User: The target is a CBM2 domain-containing protein from Micromonosporaceae, possibly just one domain of it.

Target sequence: MSGTASAAPDAATSDPGGVTCEYIVFGAWSGGFSADLKIVNNGPTINGWTVRWTAPVPTSNVVGWSARMTQQGSQIVAVNMVWNGVVRTGETRAFGWSATAPSADVPTDITINGTPC

Starting minibinder sequence: MKLVKEVEGNTLELEIVSKRQVIISVRKGDKLEEAEAEVLLSNAGMVFPGMFIFALRKVGATVEQKKIKETVKEMVEFFKENQ

Backbone model:
């Protein structure tokens, strides 16, 4: 009985690519910031996306573009628009927002459709 | 209602679609980026700079921050005047 089954061939060829989320603060001032998030899909096609994170500092007045953004307490939610919800392998999508906050800290728990990115 | 401004070879446009709905665009050569948002009088001063800078970055434009701020102030005033 073999415990030496091929570790190399199966691991190298079958993995779907993953999804990454690039969070960029492109403006910060006393009392607010502007940022964007780029979804980079190297995995199977995404059909509709919900991006979530916890605001690391008290945040309010979130206004988004290219995503429908809402907030419940410290939870920030961004949902695709009708026209940018399909992200095929190799494609990217981006959305942006401005918000009121004491600083522009980067969250550490961003997920897309429940999966850390 | 549209306001169009030229800034360092880039075309910046604000279109007021309805009282609270705007479309902005930035064009650099062949590249165009648009963004749509629901914006209020009370937050346009925060939101418009974000939208235009977002779009400028997407078309690969490098524009002096002071000129961007001046232009966006005009966009905010145009928005206020047409409410």
């Amino acid at each position: 009985m073999s415990g030496t089954a091929s570790a190399a061939p199966d691991a190298a060829t079958s993995d779907p690519g993953g999804v990454t989320c690039e969070y960029i603060v492109f403006g910060a001032w006393s009392g607010g910031f502007s940022a964007d998030l780029k979804i980079v899909n190297n995995g199977p096609t995404i059909n509709g996306w919900t991006v979530r994170w916890t605001a690391p500092v008290p945040t309010s007045n979130v206004v988004g573009w290219s995503a429908r953004m809402t907030q419940q307490g410290s939870q920030i939610v961004a949902v695709n628009m009708v026209w940018n919800g399909v992200v095929r392998t190799g494609e990217t999508r981006a959305f942006g927002w401005s918000a009121t906050a004491p600083s522009a800290d980067v969250p550490t728990d961003i997920t897309i459709n429940g999966t850390p990115c | 209602m549209k306001l169009v401004k030229e800034v360092e070879g880039n075309t910046l446009e604000l279109e007021i679609v309805s009282k609270r709905q705007v479309i902005i665009s930035v064009r650099k050569g062949d590249k165009l980026e648009e963004a749509e948002a629901e914006v209020l009088l009370s937050n346009a001063g925060m939101v418009f700079p974000g939208m235009f800078i977002f779009a400028l970055r997407k078309v690969g434009a490098t524009v002096e921050q002071k000129k961007i701020k001046e232009t966006v102030k005009e966009m905010v005033e145009f928005f206020k005047e047409n409410q």

Reply: Nothing here is measured in a lab: every structure and every effect comes from computer prediction.

User: What does changing the binder's Ala37 to Pro do?

Reply: It causes a large predicted loss. Ala37, in strand 4, rests against the target's Trp65, and the variant has no reliable binding pose. Proline lacks a backbone NH and may distort the strand.

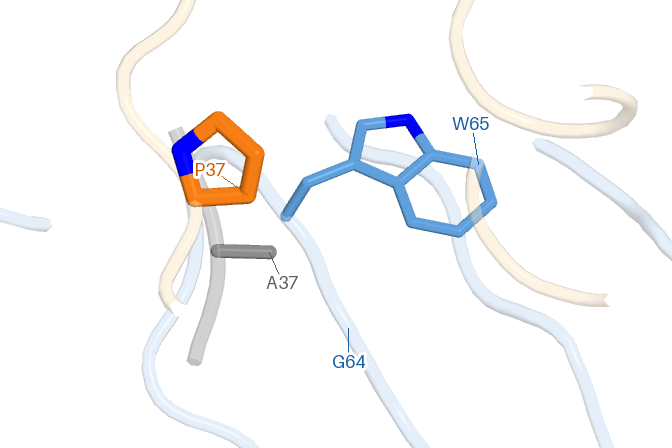
Ala37 to Pro near the target's Gly64 and Trp65, with the old side chain gray, the new one orange and target residues blue. Only one of the repeated predictions is pictured each time, with dashes for its possible hydrogen bonds; the text goes by what most predictions agree on, which may be fewer bonds.

User: And Met46 to Asp, in helix 1?

Reply: The predicted loss is large. Methionine lies against the target's Trp29, Ser98 and Ala99, while aspartate only grazes Ser98. A short, charged side chain probably cannot cover this patch.

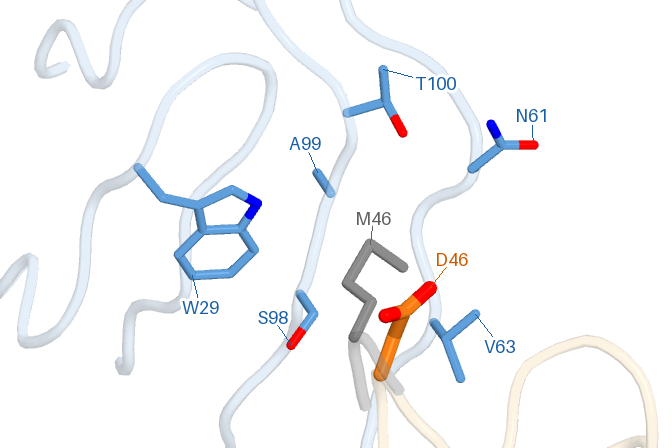
Met46 to Asp near the target's Trp29, Ser98 and Ala99.

User: How about Arg57 to Gln, in the same helix?

Reply: The prediction is essentially unchanged. Glutamine keeps arginine's contact with the target's Phe26 but gives up its salt bridge to the target's Asp36, so that bridge seems dispensable. The starting design remains the parent.

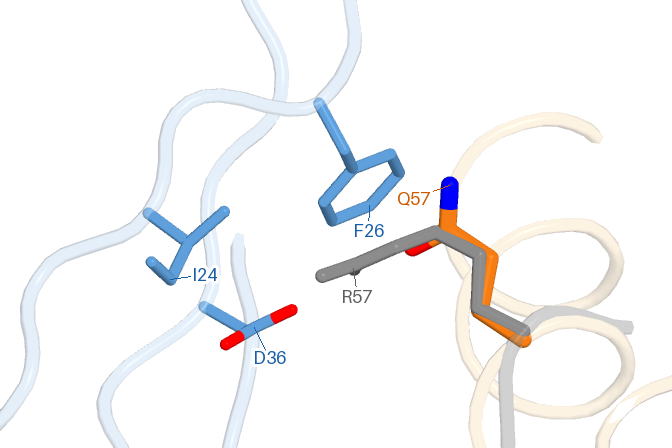
Arg57 to Gln beside the target's Phe26 and Asp36.

User: What happens with Phe54 to Trp?

Reply: This helix 1 substitution brings a predicted gain and becomes the parent. Both rings contact the target's Phe26, Asp36, Trp65, Ala94 and Phe95. Tryptophan drops a contact with Gly96 but hydrogen bonds to Asp36, which probably helps, since its ring has an NH that phenylalanine lacks. The binder's Lys58 also replaces Arg57 in the salt bridge to Asp36.

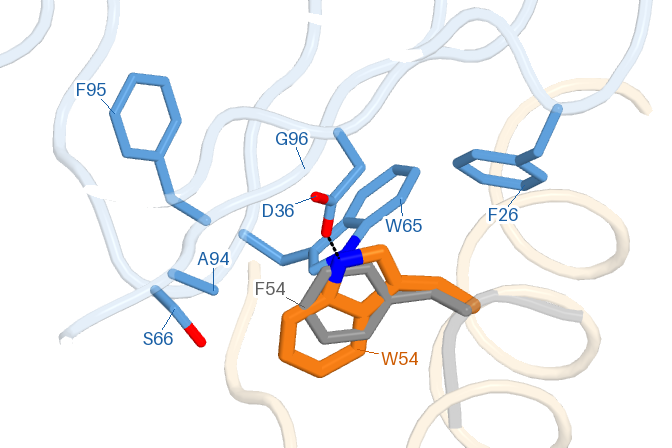
Phe54 to Trp among the target's Phe26, Asp36, Trp65 and Phe95.

User: What about Glu36 to Gln with Met51 to Glu?

Reply: Together they give a large predicted loss. In the parent, Glu36 in strand 4 forms a backbone-to-backbone hydrogen bond with the target's Ser66, and Met51 in helix 1 sits against the target's Trp65. The variant cannot be placed with confidence. A charge beside Trp65 may be costly, but the two effects cannot be separated.

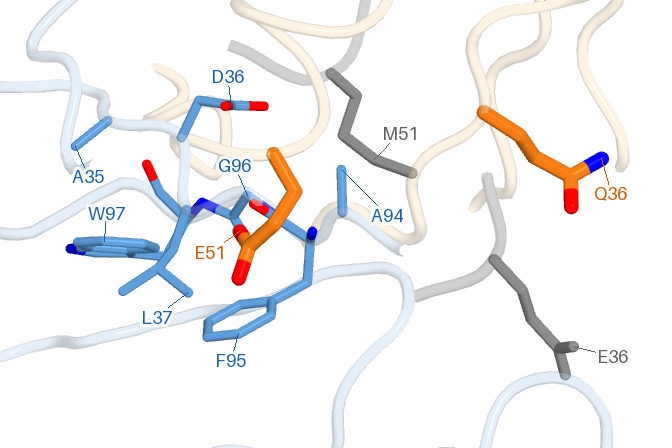
Glu36 to Gln and Met51 to Glu, overlaid on the parent's pose, with the target's Asp36, Phe95 and Trp97.

User: And Val39 to Leu with Asn43 to Gln?

Reply: The pair yields a predicted gain, and both carry forward. In a binder loop, Leu39 brushes the target's Val63, where valine had no lasting contact. In helix 1, Gln43 settles against Val63, which asparagine only skimmed, and Met46 adds a contact with the target's Asn61. Extra reach may help, though this variant cannot show which substitution matters.

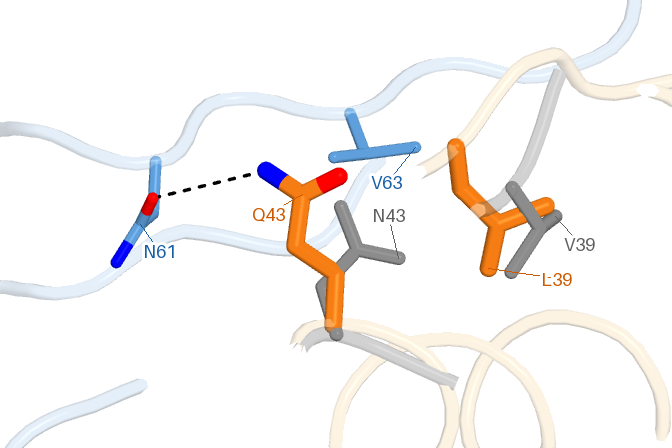
Val39 to Leu and Asn43 to Gln near the target's Asn61 and Val63.

User: How does Ala37 to Leu with Met46 to Trp fare?

Reply: A large loss is predicted. Leu37 presses on the target's Val63 and Trp65, where alanine lightly touched Gly64 and Trp65. Trp46 keeps the target's Ser98 and reaches Val63, but loses Trp29, Asn61 and Ala99. Either bulkier side chain could be disturbing the fit.

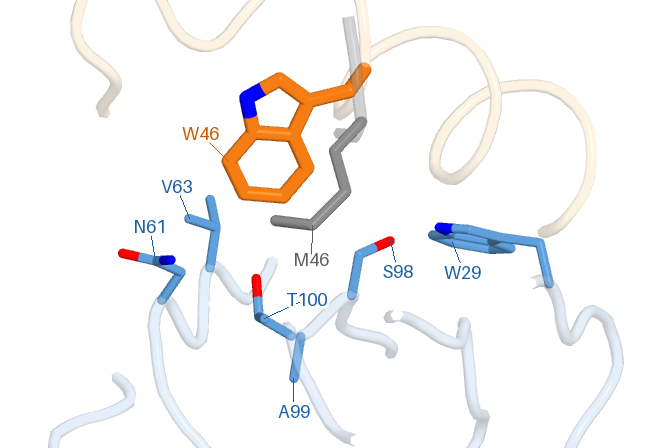
Met46 to Trp near the target's Trp29, Val63 and Ser98.

User: What does Leu39 to Ser do?

Reply: It leads to a predicted loss. Serine gives up leucine's light touch on the target's Val63, and the binder's Met46 leaves the target's Trp29 and Ala99. New contacts from the binder's Glu36 and Glu38 do not compensate. Leucine may help hold this region in place.

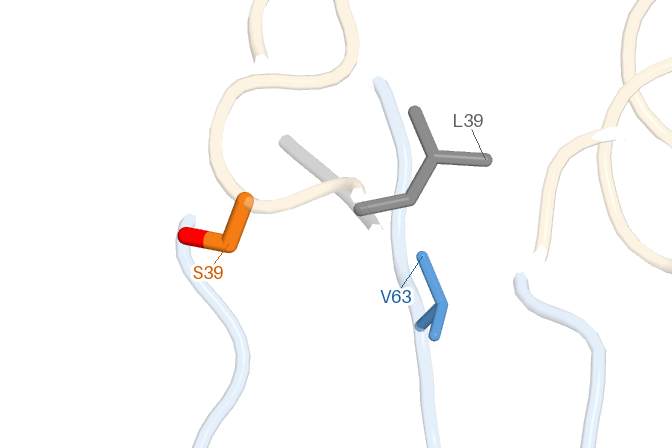
Leu39 to Ser near the target's Val63.

User: And Met51 to Leu?

Reply: The result is a predicted loss. Both side chains lie against the target's Trp65, so the contacts do not explain it. Unbranched methionine may simply fit the ring better.

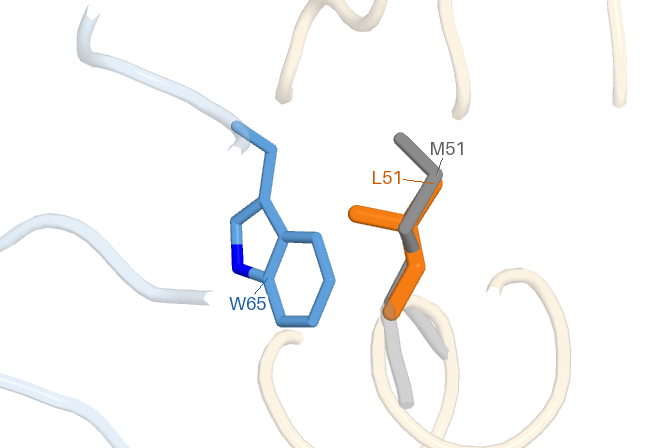
Met51 to Leu beside the target's Trp65.

User: What about Val47 to Met with Trp54 to Arg?

Reply: That variant suffers a large predicted loss. Val47, in helix 1, normally contacts the target's Val63 and Trp65, and Trp54 fills the site beside it around Phe26 and Asp36. With both replaced, no dependable pose emerges, and neither substitution can be singled out.

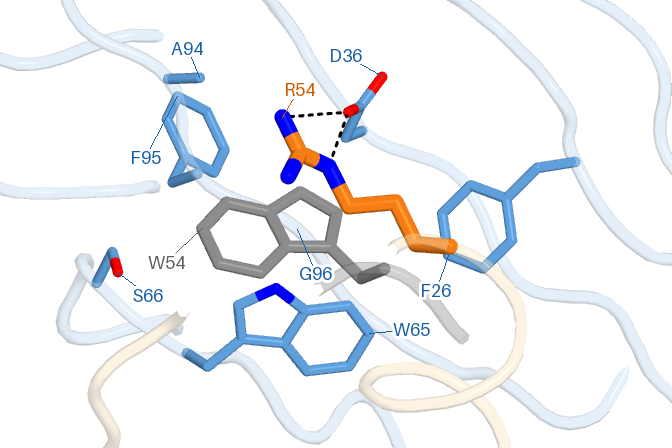
Trp54 to Arg near the target's Phe26, Asp36 and Trp65.

User: How about Leu32 to Val, in strand 4?

Reply: It makes no real difference to the prediction, and the parent stays. Neither side chain has a steady target contact. The binder's Met46 loses touch with the target's Asn61, at no apparent cost.

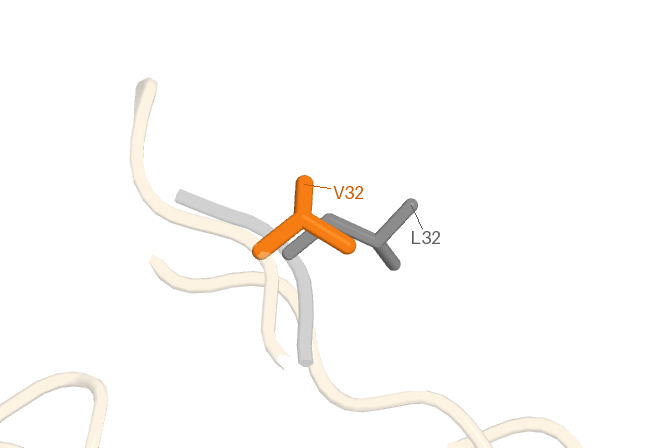
Leu32 to Val, with no target residue close enough to draw.

User: What happens with Met46 to Arg?

Reply: A predicted gain makes this the new parent. Arginine gives up the target's Trp29, Ser98 and Ala99, but stays against Asn61 and hydrogen bonds to its backbone. A long hydrogen-bond donor seems to suit this target loop. In strand 4, Glu36 also gains a contact with the target's Met81 and a hydrogen bond to Trp83, while Ala37 sits closer against Trp65.

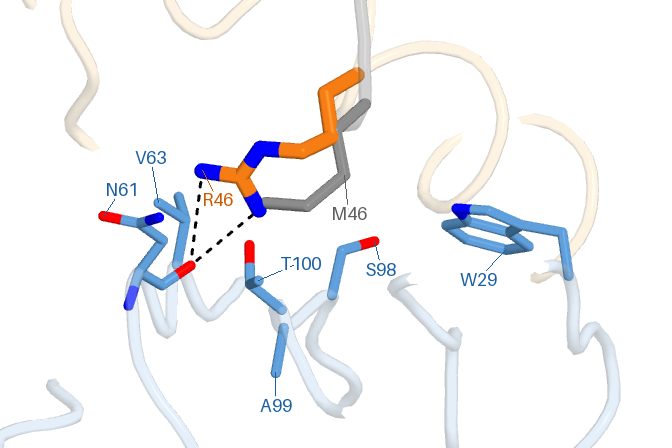
Met46 to Arg near the target's Trp29, Asn61 and Ser98.

User: And Arg46 to Gln?

Reply: Here there is a predicted loss. Glutamine rests on the target's Trp29 and loses both interactions with Asn61. It can donate hydrogen bonds too, but may be too short to make arginine's.

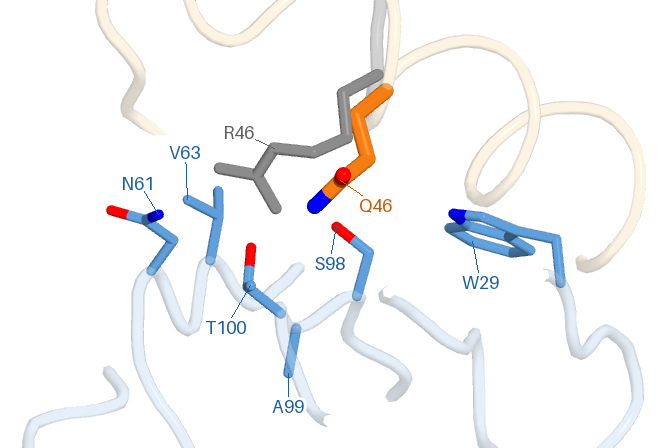
Arg46 to Gln near the target's Trp29 and Asn61.

User: What about Glu34 to Ser with Trp54 to Ser?

Reply: The prediction stays about level, so the parent is kept. Binder position 34, in strand 4, skims the target's Ser66 either way. Ser54 contacts fewer target residues, but retains Phe26, Trp65 and the hydrogen bond to Asp36. That bond may matter more than bulk, although the second substitution and an added backbone hydrogen bond from the binder's Glu36 to Ser66 leave this uncertain.

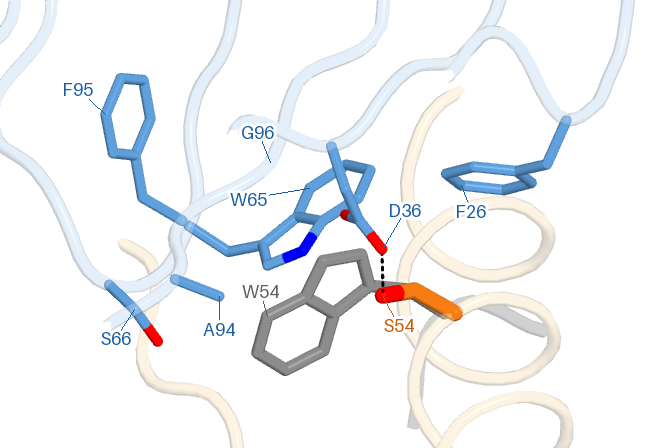
Trp54 to Ser near the target's Phe26, Asp36 and Trp65.

User: How does Trp54 to Lys fare?

Reply: It produces a large predicted loss. Lysine still touches the target's Phe26 and Asp36, but loses Trp65, Ala94, Phe95 and the hydrogen bond. The binder's Lys58 also loses its salt bridge, though Arg57 gains a hydrogen bond to Phe26's backbone. A positive charge near Asp36 is apparently not enough.

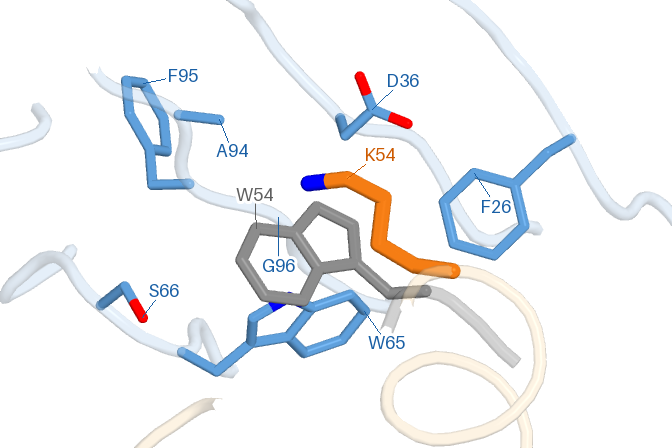
Trp54 to Lys near the target's Phe26, Asp36 and Trp65.

User: And Met51 to Trp?

Reply: The predicted loss is large. Methionine's contact with the target's Trp65 gives way to a complex with no trustworthy pose. Considering leucine's result too, this spot seems to prefer a slender, flexible side chain.

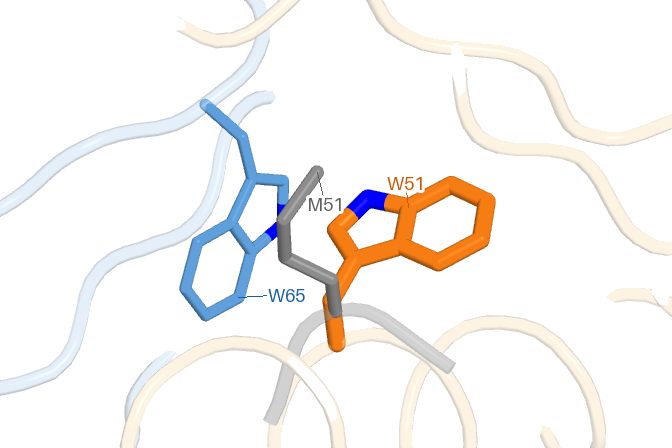
Met51 to Trp, overlaid on the parent's pose, beside the target's Trp65.

User: What do Glu36 to Ile and Glu38 to Leu do?

Reply: These strand 4 substitutions give a predicted loss. Ile36 keeps the backbone hydrogen bond with the target's Ser66 but loses Met81 and the hydrogen bond to Trp83. Position 38 only brushes the target's Val63 either way. The lost contacts point toward position 36, without isolating it.

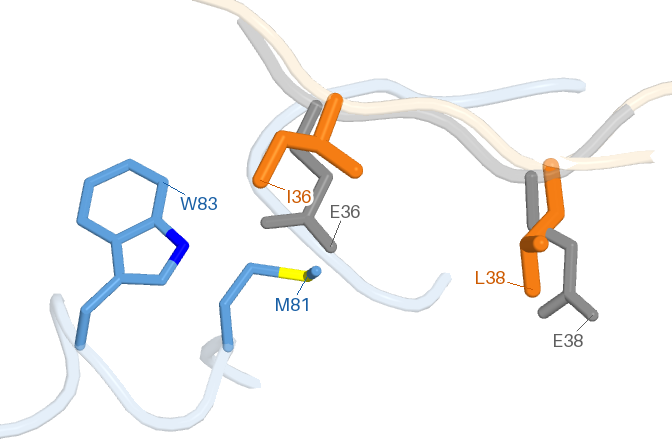
Glu36 to Ile and Glu38 to Leu with the target's Met81 and Trp83.

User: How about Glu36 to Tyr?

Reply: The predicted effect is roughly neutral, and the parent stands. Tyrosine keeps the backbone bond to the target's Ser66 and the Met81 contact, and lies against Trp83 instead of hydrogen bonding to it. Either way of engaging Trp83 seems to serve.

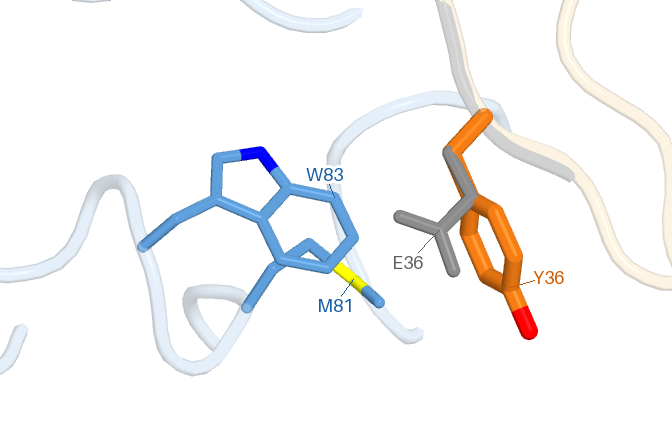
Glu36 to Tyr beside the target's Met81 and Trp83.

User: And Trp54 to Val?

Reply: A large predicted loss follows. Valine touches the target's Phe26, Asp36 and Trp65, but loses Ala94, Phe95 and the hydrogen bond. The binder's Val47 also leaves Trp65 and Ile53 leaves Phe26, and new contacts from Glu36 and Glu38 do not make up for this. Valine offers neither a broad ring nor serine's hydrogen bond, which may explain the loss.

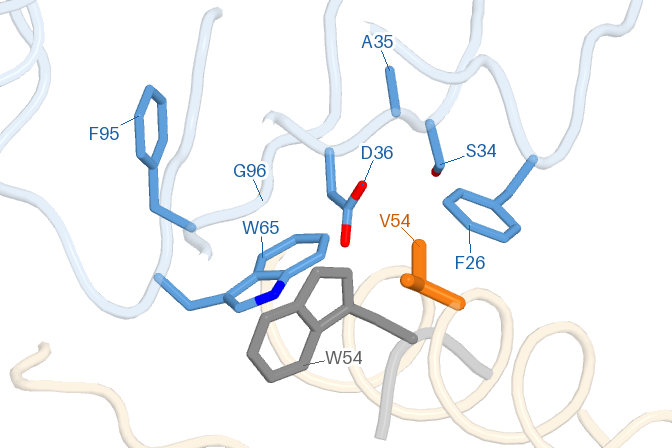
Trp54 to Val near the target's Phe26, Asp36 and Trp65.

User: Which design is best overall?

Reply: It combines Val39 to Leu, Asn43 to Gln, Met46 to Arg and Phe54 to Trp, with a large predicted gain over the start and a confidently modelled interface.

Final sequence: MKLVKEVEGNTLELEIVSKRQVIISVRKGDKLEEAEAELLLSQAGRVFPGMFIWALRKVGATVEQKKIKETVKEMVEFFKENQ

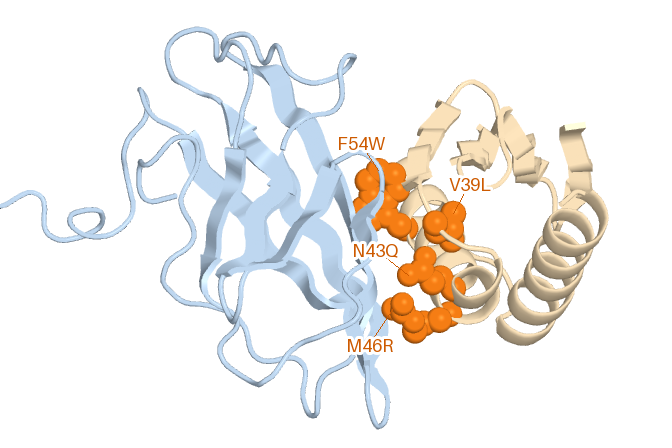
The final complex, with the target pale blue, the binder pale orange and the side chains that differ from the start as orange spheres.

User: What does this target want from a binder?

Reply: The predictions favor nonpolar cover for its aromatic residues, supported by well-placed hydrogen bonds. The binder's Ala35, Ala37, Val47, Met51 and Trp54 surround the target's Trp65, while Ile53, Trp54 and Arg57 cover its Phe26. Binder position 51 does best as methionine. Position 54 favors tryptophan, which combines broad packing with a hydrogen bond to the target's Asp36, though serine holds level in one double variant. Lys58 adds a salt bridge to that aspartate.

At the edges, the predictions favor arginine at binder position 46, reaching the backbone of the target's Asn61, and glutamate or tyrosine at 36, engaging the target's Met81 and Trp83 while the backbone pairs with Ser66. Leu39 and Gln43 give a predicted gain as a pair, although neither has a firm target contact in the final model.

The predictions disfavor proline at 37, serine at 39, aspartate or glutamine at 46, leucine or tryptophan at 51, and lysine or valine at 54.